Editing a minibinder against a RelE/ParE family toxin

The target is a type II toxin-antitoxin system RelE/ParE family toxin from Bacillota: MDRIKIYKPPDGPAQTAEFIEGLEPKLRDKVIRQILYLSRMSPAELREPHYKHFSIEKYQSLYELRERGRVVVRIIFTPCPNGDYLLLHAFVKRQKRDTEKALEHSLRLLASLWDHPEYAVEYIVKEENRK

The starting binder has 84 residues: SKKEKVKYQLRLFEKALKRYKELKKKAGSDNEEVIFKLEIRITALSAYINYMKYYLNNESSTPPDEEVLDEMANRFFSGLKELQ

Computed backbone of the complex, before any changes:
Amino acid sequence: MDRIKIYKPPDGPAQTAEFIEGLEPKLRDKVIRQILYLSRMSPAELREPHYKHFSIEKYQSLYELRERGRVVVRIIFTPCPNGDYLLLHAFVKRQKRDTEKALEHSLRLLASLWDHPEYAVEYIVKEENRK
Amino acid sequence: SKKEKVKYQLRLFEKALKRYKELKKKAGSDNEEVIFKLEIRITALSAYINYMKYYLNNESSTPPDEEVLDEMANRFFSGLKELQ
Repeated sequence: MDRIKIYKPPDGPAQTAEFIEGLEPKLRDKVIRQILYLSRMSPAELREPHYKHFSIEKYQSLYELRERGRVVVRIIFTPCPNGDYLLLHAFVKRQKRDTEKALEHSLRLLASLWDHPEYAVEYIVKEENRK
Repeated sequence: SKKEKVKYQLRLFEKALKRYKELKKKAGSDNEEVIFKLEIRITALSAYINYMKYYLNNESSTPPDEEVLDEMANRFFSGLKELQ
């Protein structure tokens, strides 16, 4: 998907891609559509209800994509200087602390990208989910 | 003190960010791999600069993990060599 990168370590799957593929079809399609919209927007255009920029300075580089169906889905992402978006981590939000854990985890993934920028790869939607 | 160490590391990271932005500006369109690496590293530096600023402005907060900061600092110069 143009302008969308995703975190993929060499010894494991792209967690966010595996998470999206595992969603029930209707919610998965909503999430993929919202990512497609993201690929066409600047950070200044990102607004609730589907996008959040964290106001706390500690997480100021991080954004949250928001969708819901039978579960509440969150995807933590960050804009790159070239205008690409990097999807870092996806989770089901059940409690407020889930978001803080995801943000802390995402900061550690960003630190690993310092040494391993090749872990940021193009997000490829599986053929069966292209609509 | 921990605050003095973080202030020092913040200055180093801000210098690194400026250097990587300069290298990105000088890179030609034929250097797509170099530009990609610079953009990812600029993204990571910017996130940790914000984290350190948050700690310095919030007395009760926890600083970034010292091991993470040390690893990033140690690789600043090796990362520059790789891109040149």

The site includes a target helix bearing Leu107, Leu110, Ala111, Leu113 and Trp114, along with loops around Glu57 and Pro81. The binder meets it mainly through helix 2, with help from helices 1 and 3. Every structure and outcome here is a computed prediction, and no binding has been measured.

Each variant is built on the best design so far, called the reference, and compared with it.

Problem: What does Gly79→Leu do in binder helix 3?

Solution: The modelled interface improves, and the edit is kept. Glycine has no lasting contact with the target, whereas leucine rests against target Trp114. Binder Arg75 and Phe76 lose contact with that tryptophan, so leucine may simply offer its broad ring better nonpolar cover.

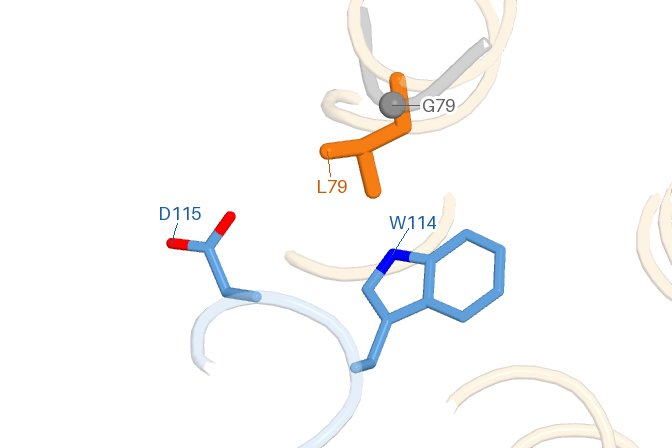
Gly79→Leu beside target Trp114 and Asp115, with the old side chain gray, the new one orange and target residues blue. Throughout, dashed lines are the polar contacts of just the one model drawn; the discussion ignores those that don't recur across predictions.

Problem: How does Ala44→Ile/Asn50→Ala fare in binder helix 2?

Solution: The pair improves the modelled interface and joins the reference. Ala44 reaches only target Trp114, while isoleucine also meets Leu110, Ala111 and Leu113, plausibly filling out a hydrophobic patch. Position 50 trades target Glu57 for Gln60. Elsewhere, binder Glu39 gains a hydrogen bond to target Asn82, and binder Ile40 leaves target Pro117 and Ala120. Neither edit is tested alone, so the gain belongs to the pair.

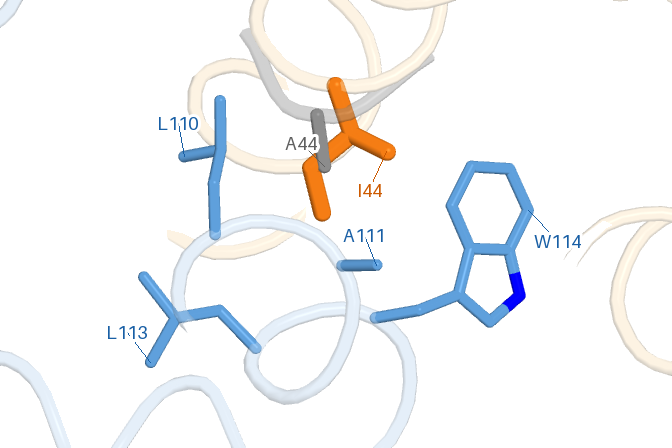
Ala44→Ile with target Leu110, Ala111, Leu113 and Trp114.

Problem: What follows from Asn57→Lys, farther along binder helix 2?

Solution: The modelled interface deteriorates sharply, so asparagine stays. It has no consistent target partner, while lysine forms a salt bridge with target Glu57. That apparently favorable contact does not explain the result.

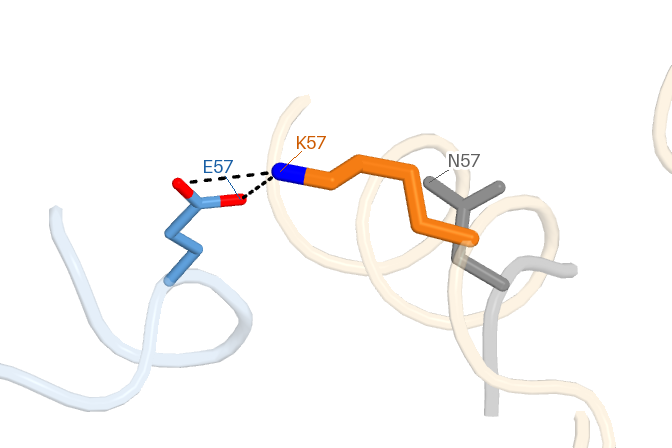
Binder Asn57→Lys near target Glu57.

Problem: What happens with Tyr51→Asn in binder helix 2?

Solution: There is a large deterioration in the modelled interface, and the reference stands. Tyrosine lies against target Lys58, Glu104 and Leu107 and hydrogen-bonds to Glu104. Asparagine only grazes Lys58 and Leu107, and binder Thr43 loses target Leu110. The shorter side chain seems unable to span the gap between the target's loop and helix.

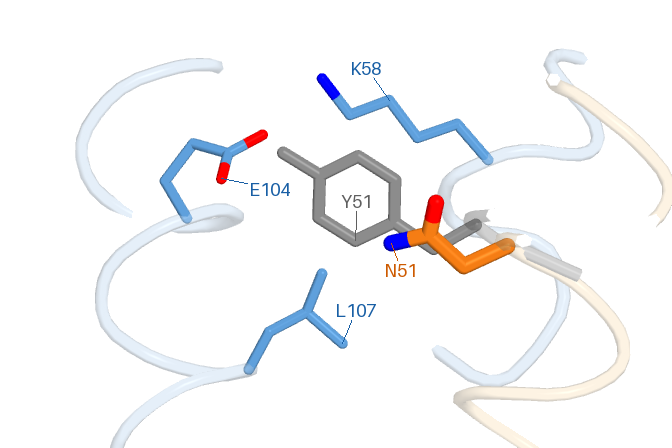
Tyr51→Asn with target Lys58, Glu104 and Leu107.

Problem: What comes of Arg41→Lys/Tyr51→Phe, both in binder helix 2?

Solution: The modelled interface deteriorates, and both edits are dropped. Arg41 leans on target Trp114, hydrogen-bonds to its backbone and forms a salt bridge with target Asp115; lysine retains only the packing. Phenylalanine keeps target Lys58 and Leu107 but, lacking the hydroxyl, loses Glu104. New salt bridges arise elsewhere, to target Lys58 and Arg108. The lost polar bonds may matter more, although the two edits' effects cannot be separated.

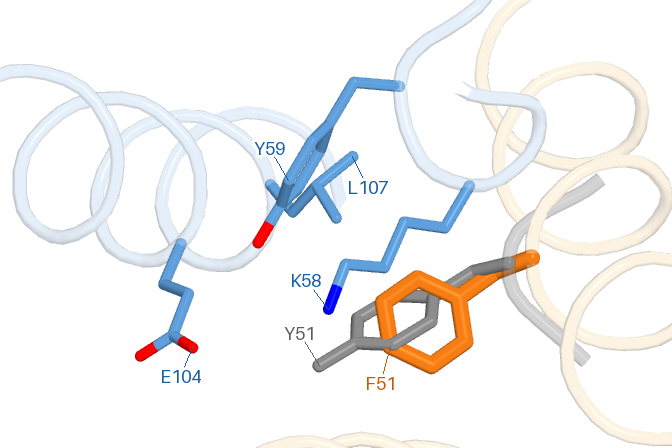
Tyr51→Phe with target Lys58, Tyr59, Glu104 and Leu107.

Problem: How does the binder respond to Arg41→Val?

Solution: Its modelled interface deteriorates severely, and arginine remains. The variant cannot be placed reliably on the target, so its contacts are unknown. Short, nonpolar valine presumably cannot replace arginine's bonds to target Trp114 and Asp115.

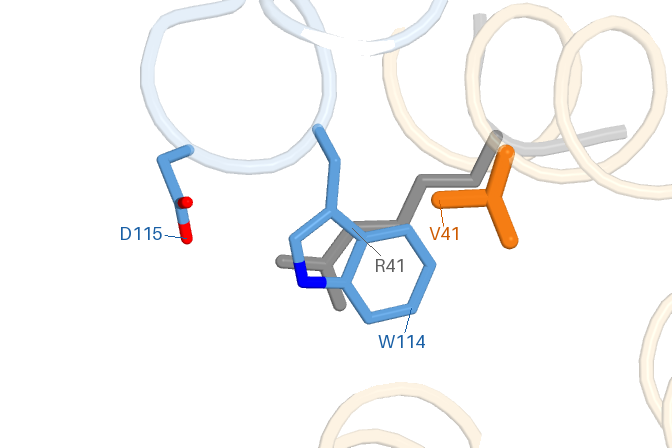
Arg41→Val with target Trp114 and Asp115.

Problem: What about Arg41→Trp at the same position?

Solution: This also makes the modelled interface deteriorate greatly, and it is discarded. No dependable binding arrangement emerges. Tryptophan has bulk but lacks arginine's charge and flexibility, which suggests that size alone does not satisfy target Trp114 and Asp115.

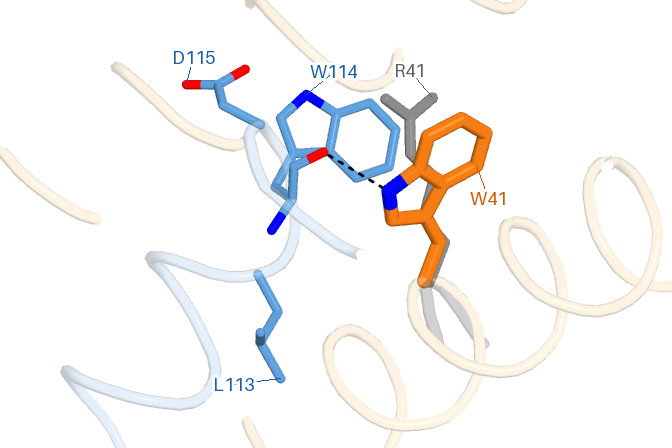
Arg41→Trp with target Leu113, Trp114 and Asp115.

Problem: What is the effect of Tyr20→Phe/Tyr54→Ser, in binder helices 1 and 2?

Solution: The modelled interface deteriorates steeply, so both tyrosines stay. Position 20 touches target Trp114 with either ring. At position 54, serine keeps target Glu57 and adds a hydrogen bond to Gln60, but gives up Lys58. Contacts with target Pro81, Asn82 and Pro117 are lost elsewhere. Removing the ring at 54 is a plausible cause, but no variant isolates it.

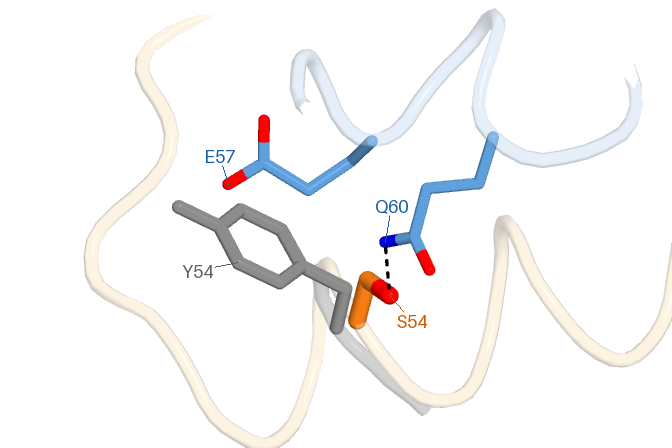
Tyr54→Ser with target Glu57 and Gln60, the old binder overlaid on the new pose.

Problem: Where does Tyr48→Trp, in binder helix 2, lead?

Solution: It leads to a large deterioration of the modelled interface and is not kept. Tyrosine contacts target Leu107 and Ala111 and hydrogen-bonds to the Leu107 backbone. Tryptophan preserves only the packing against Leu107, probably because its larger ring places its hydrogen-bond donor differently.

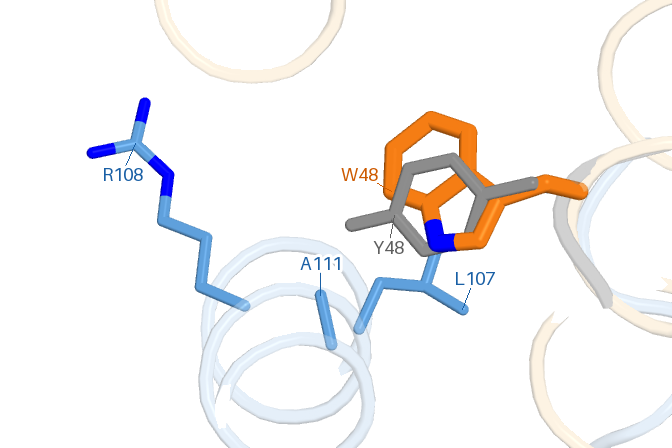
Tyr48→Trp with target Leu107, Arg108 and Ala111.

Problem: And what does Tyr48→Pro do there?

Solution: The modelled interface deteriorates drastically, leaving the reference unchanged. The prediction finds no trustworthy placement for the binder. Proline cannot supply tyrosine's hydrogen bond to target Leu107, and it may also distort binder helix 2.

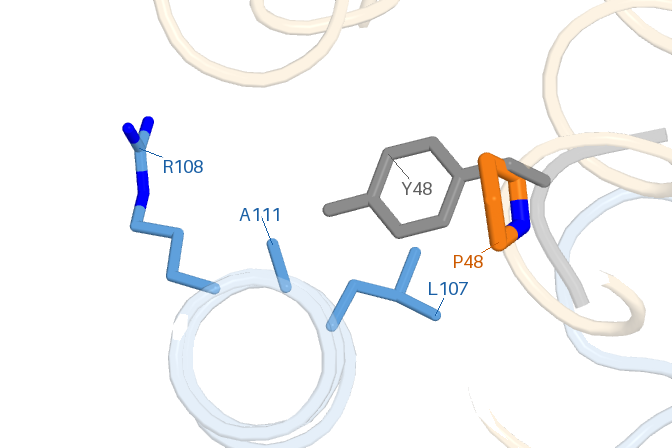
Tyr48→Pro with target Leu107, Arg108 and Ala111.

Problem: How does Met72→Ile play out in binder helix 3?

Solution: The modelled interface improves, making this variant the reference. Methionine touches target Trp114, while isoleucine has no persistent target contact in this model, and binder Tyr48 loses its packing against target Leu107. These contacts leave the gain unexplained.

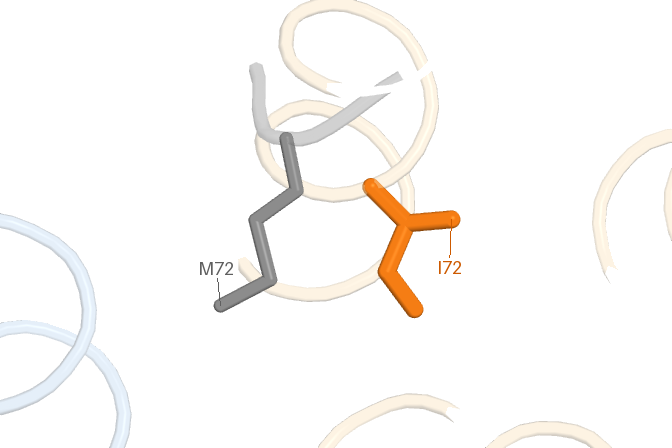
Met72→Ile, with the old binder overlaid on the new pose and no target residue near enough to draw.

Problem: What results from Glu39→Ser/Phe76→Thr, in binder helices 2 and 3?

Solution: Together they improve the modelled interface and are carried forward. Serine preserves glutamate's contacts with target Pro81 and Asn82, including the hydrogen bond to the Asn82 backbone. Threonine meets target Trp114, which Phe76 does not reliably reach in the reference. Binder Lys24, Phe36 and Tyr48 also pick up packing against target Pro81, Lys5 and Leu107, respectively. Smaller side chains may let the surfaces settle together, though either edit could be responsible.

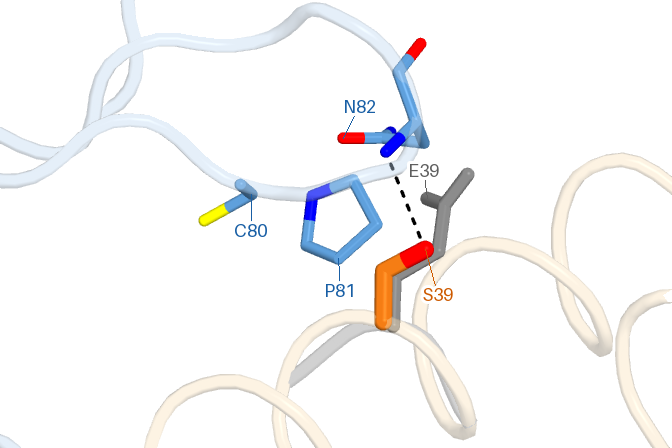
Glu39→Ser with target Cys80, Pro81 and Asn82.

Problem: What does Ala50→Pro do within binder helix 2?

Solution: The modelled interface holds about level, and alanine is retained. Both residues contact target Glu57 and Gln60, and binder Thr43 gains target Cys80. Proline often disrupts helices, but the prediction appears to tolerate it here.

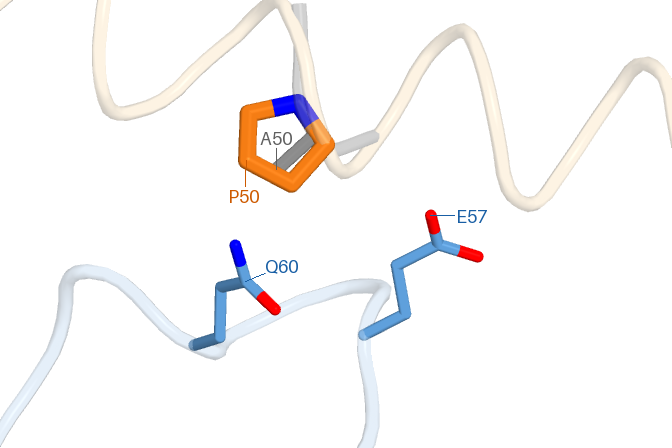
Ala50→Pro with target Glu57 and Gln60.

Problem: How does Phe36→Asp/Asn57→Lys fare, toward opposite ends of binder helix 2?

Solution: The modelled interface deteriorates, and neither edit is adopted. Phenylalanine sits against target Lys5, Pro117 and Ala120. Aspartate instead hydrogen-bonds to target Asn82 and brings its negative charge near target Asp84. Lys57 turns a glancing contact with target Glu57 into a salt bridge. Lost packing and charge repulsion may outweigh the new bonds, but this pair alone cannot establish that.

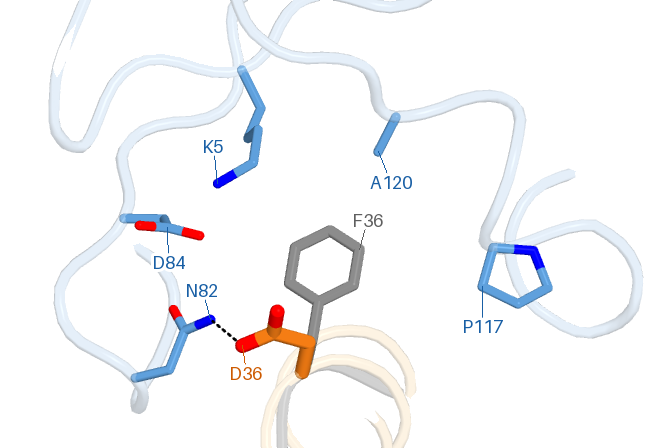
Phe36→Asp with target Lys5, Asn82, Asp84, Pro117 and Ala120.

Problem: What follows from Thr43→Ala in binder helix 2?

Solution: The modelled interface is essentially unchanged, so the reference stands. Threonine contacts target Thr78 and Leu110, whereas alanine only brushes Pro81 and Leu110. Threonine's packing therefore seems to contribute little.

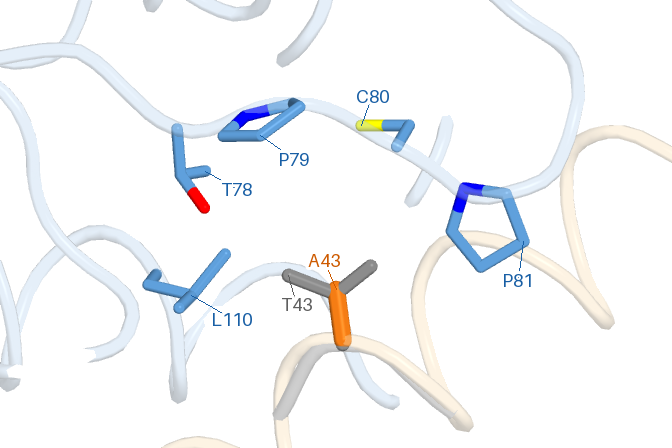
Thr43→Ala with target Thr78, Pro81 and Leu110.

Problem: What does the binder edit Phe36→Asp do by itself?

Solution: The modelled interface deteriorates, and phenylalanine stays. Packing against target Lys5, Pro117 and Ala120 again gives way to a hydrogen bond with Asn82 and a like charge near Asp84. This edit is thus unfavorable even without Asn57→Lys, probably through lost nonpolar contact, repulsion or both.

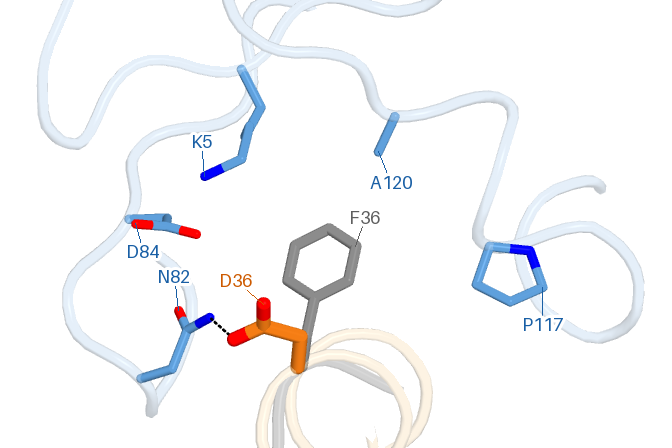
Phe36→Asp beside target Lys5, Asn82, Asp84, Pro117 and Ala120.

The best design carries Glu39→Ser/Ala44→Ile/Asn50→Ala/Met72→Ile/Phe76→Thr/Gly79→Leu. Its modelled interface is confidently predicted and greatly improved over the start.

Its sequence is: SKKEKVKYQLRLFEKALKRYKELKKKAGSDNEEVIFKLSIRITILSAYIAYMKYYLNNESSTPPDEEVLDEIANRTFSLLKELQ

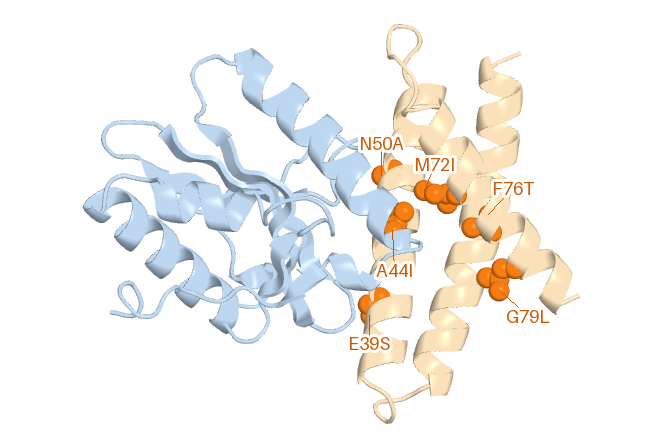
The final complex, with the target pale blue, the binder pale orange and side chains that differ from the start as orange spheres.

Against this target, the predictions favor nonpolar cover around target Trp114 and its neighbors on the helix. Leucine at binder position 79 helps on its own, as does isoleucine at 72, for unclear reasons. Binder Ile44 with Ala50, and Ser39 with Thr76, are supported only as pairs.

They also favor precisely placed polar groups on binder helix 2: Arg41 for the target's Trp114 backbone and Asp115, Tyr48 for its Leu107 backbone, and Tyr51 between its Lys58, Glu104 and Leu107. Rings appear useful at binder position 36 and, less certainly, 54, while 43 tolerates alanine and 50 tolerates proline. The predictions argue against replacing binder Arg41 or Tyr48, shortening Tyr51, bringing an acid near target Asp84, or placing lysine at binder position 57, despite the salt bridge it forms.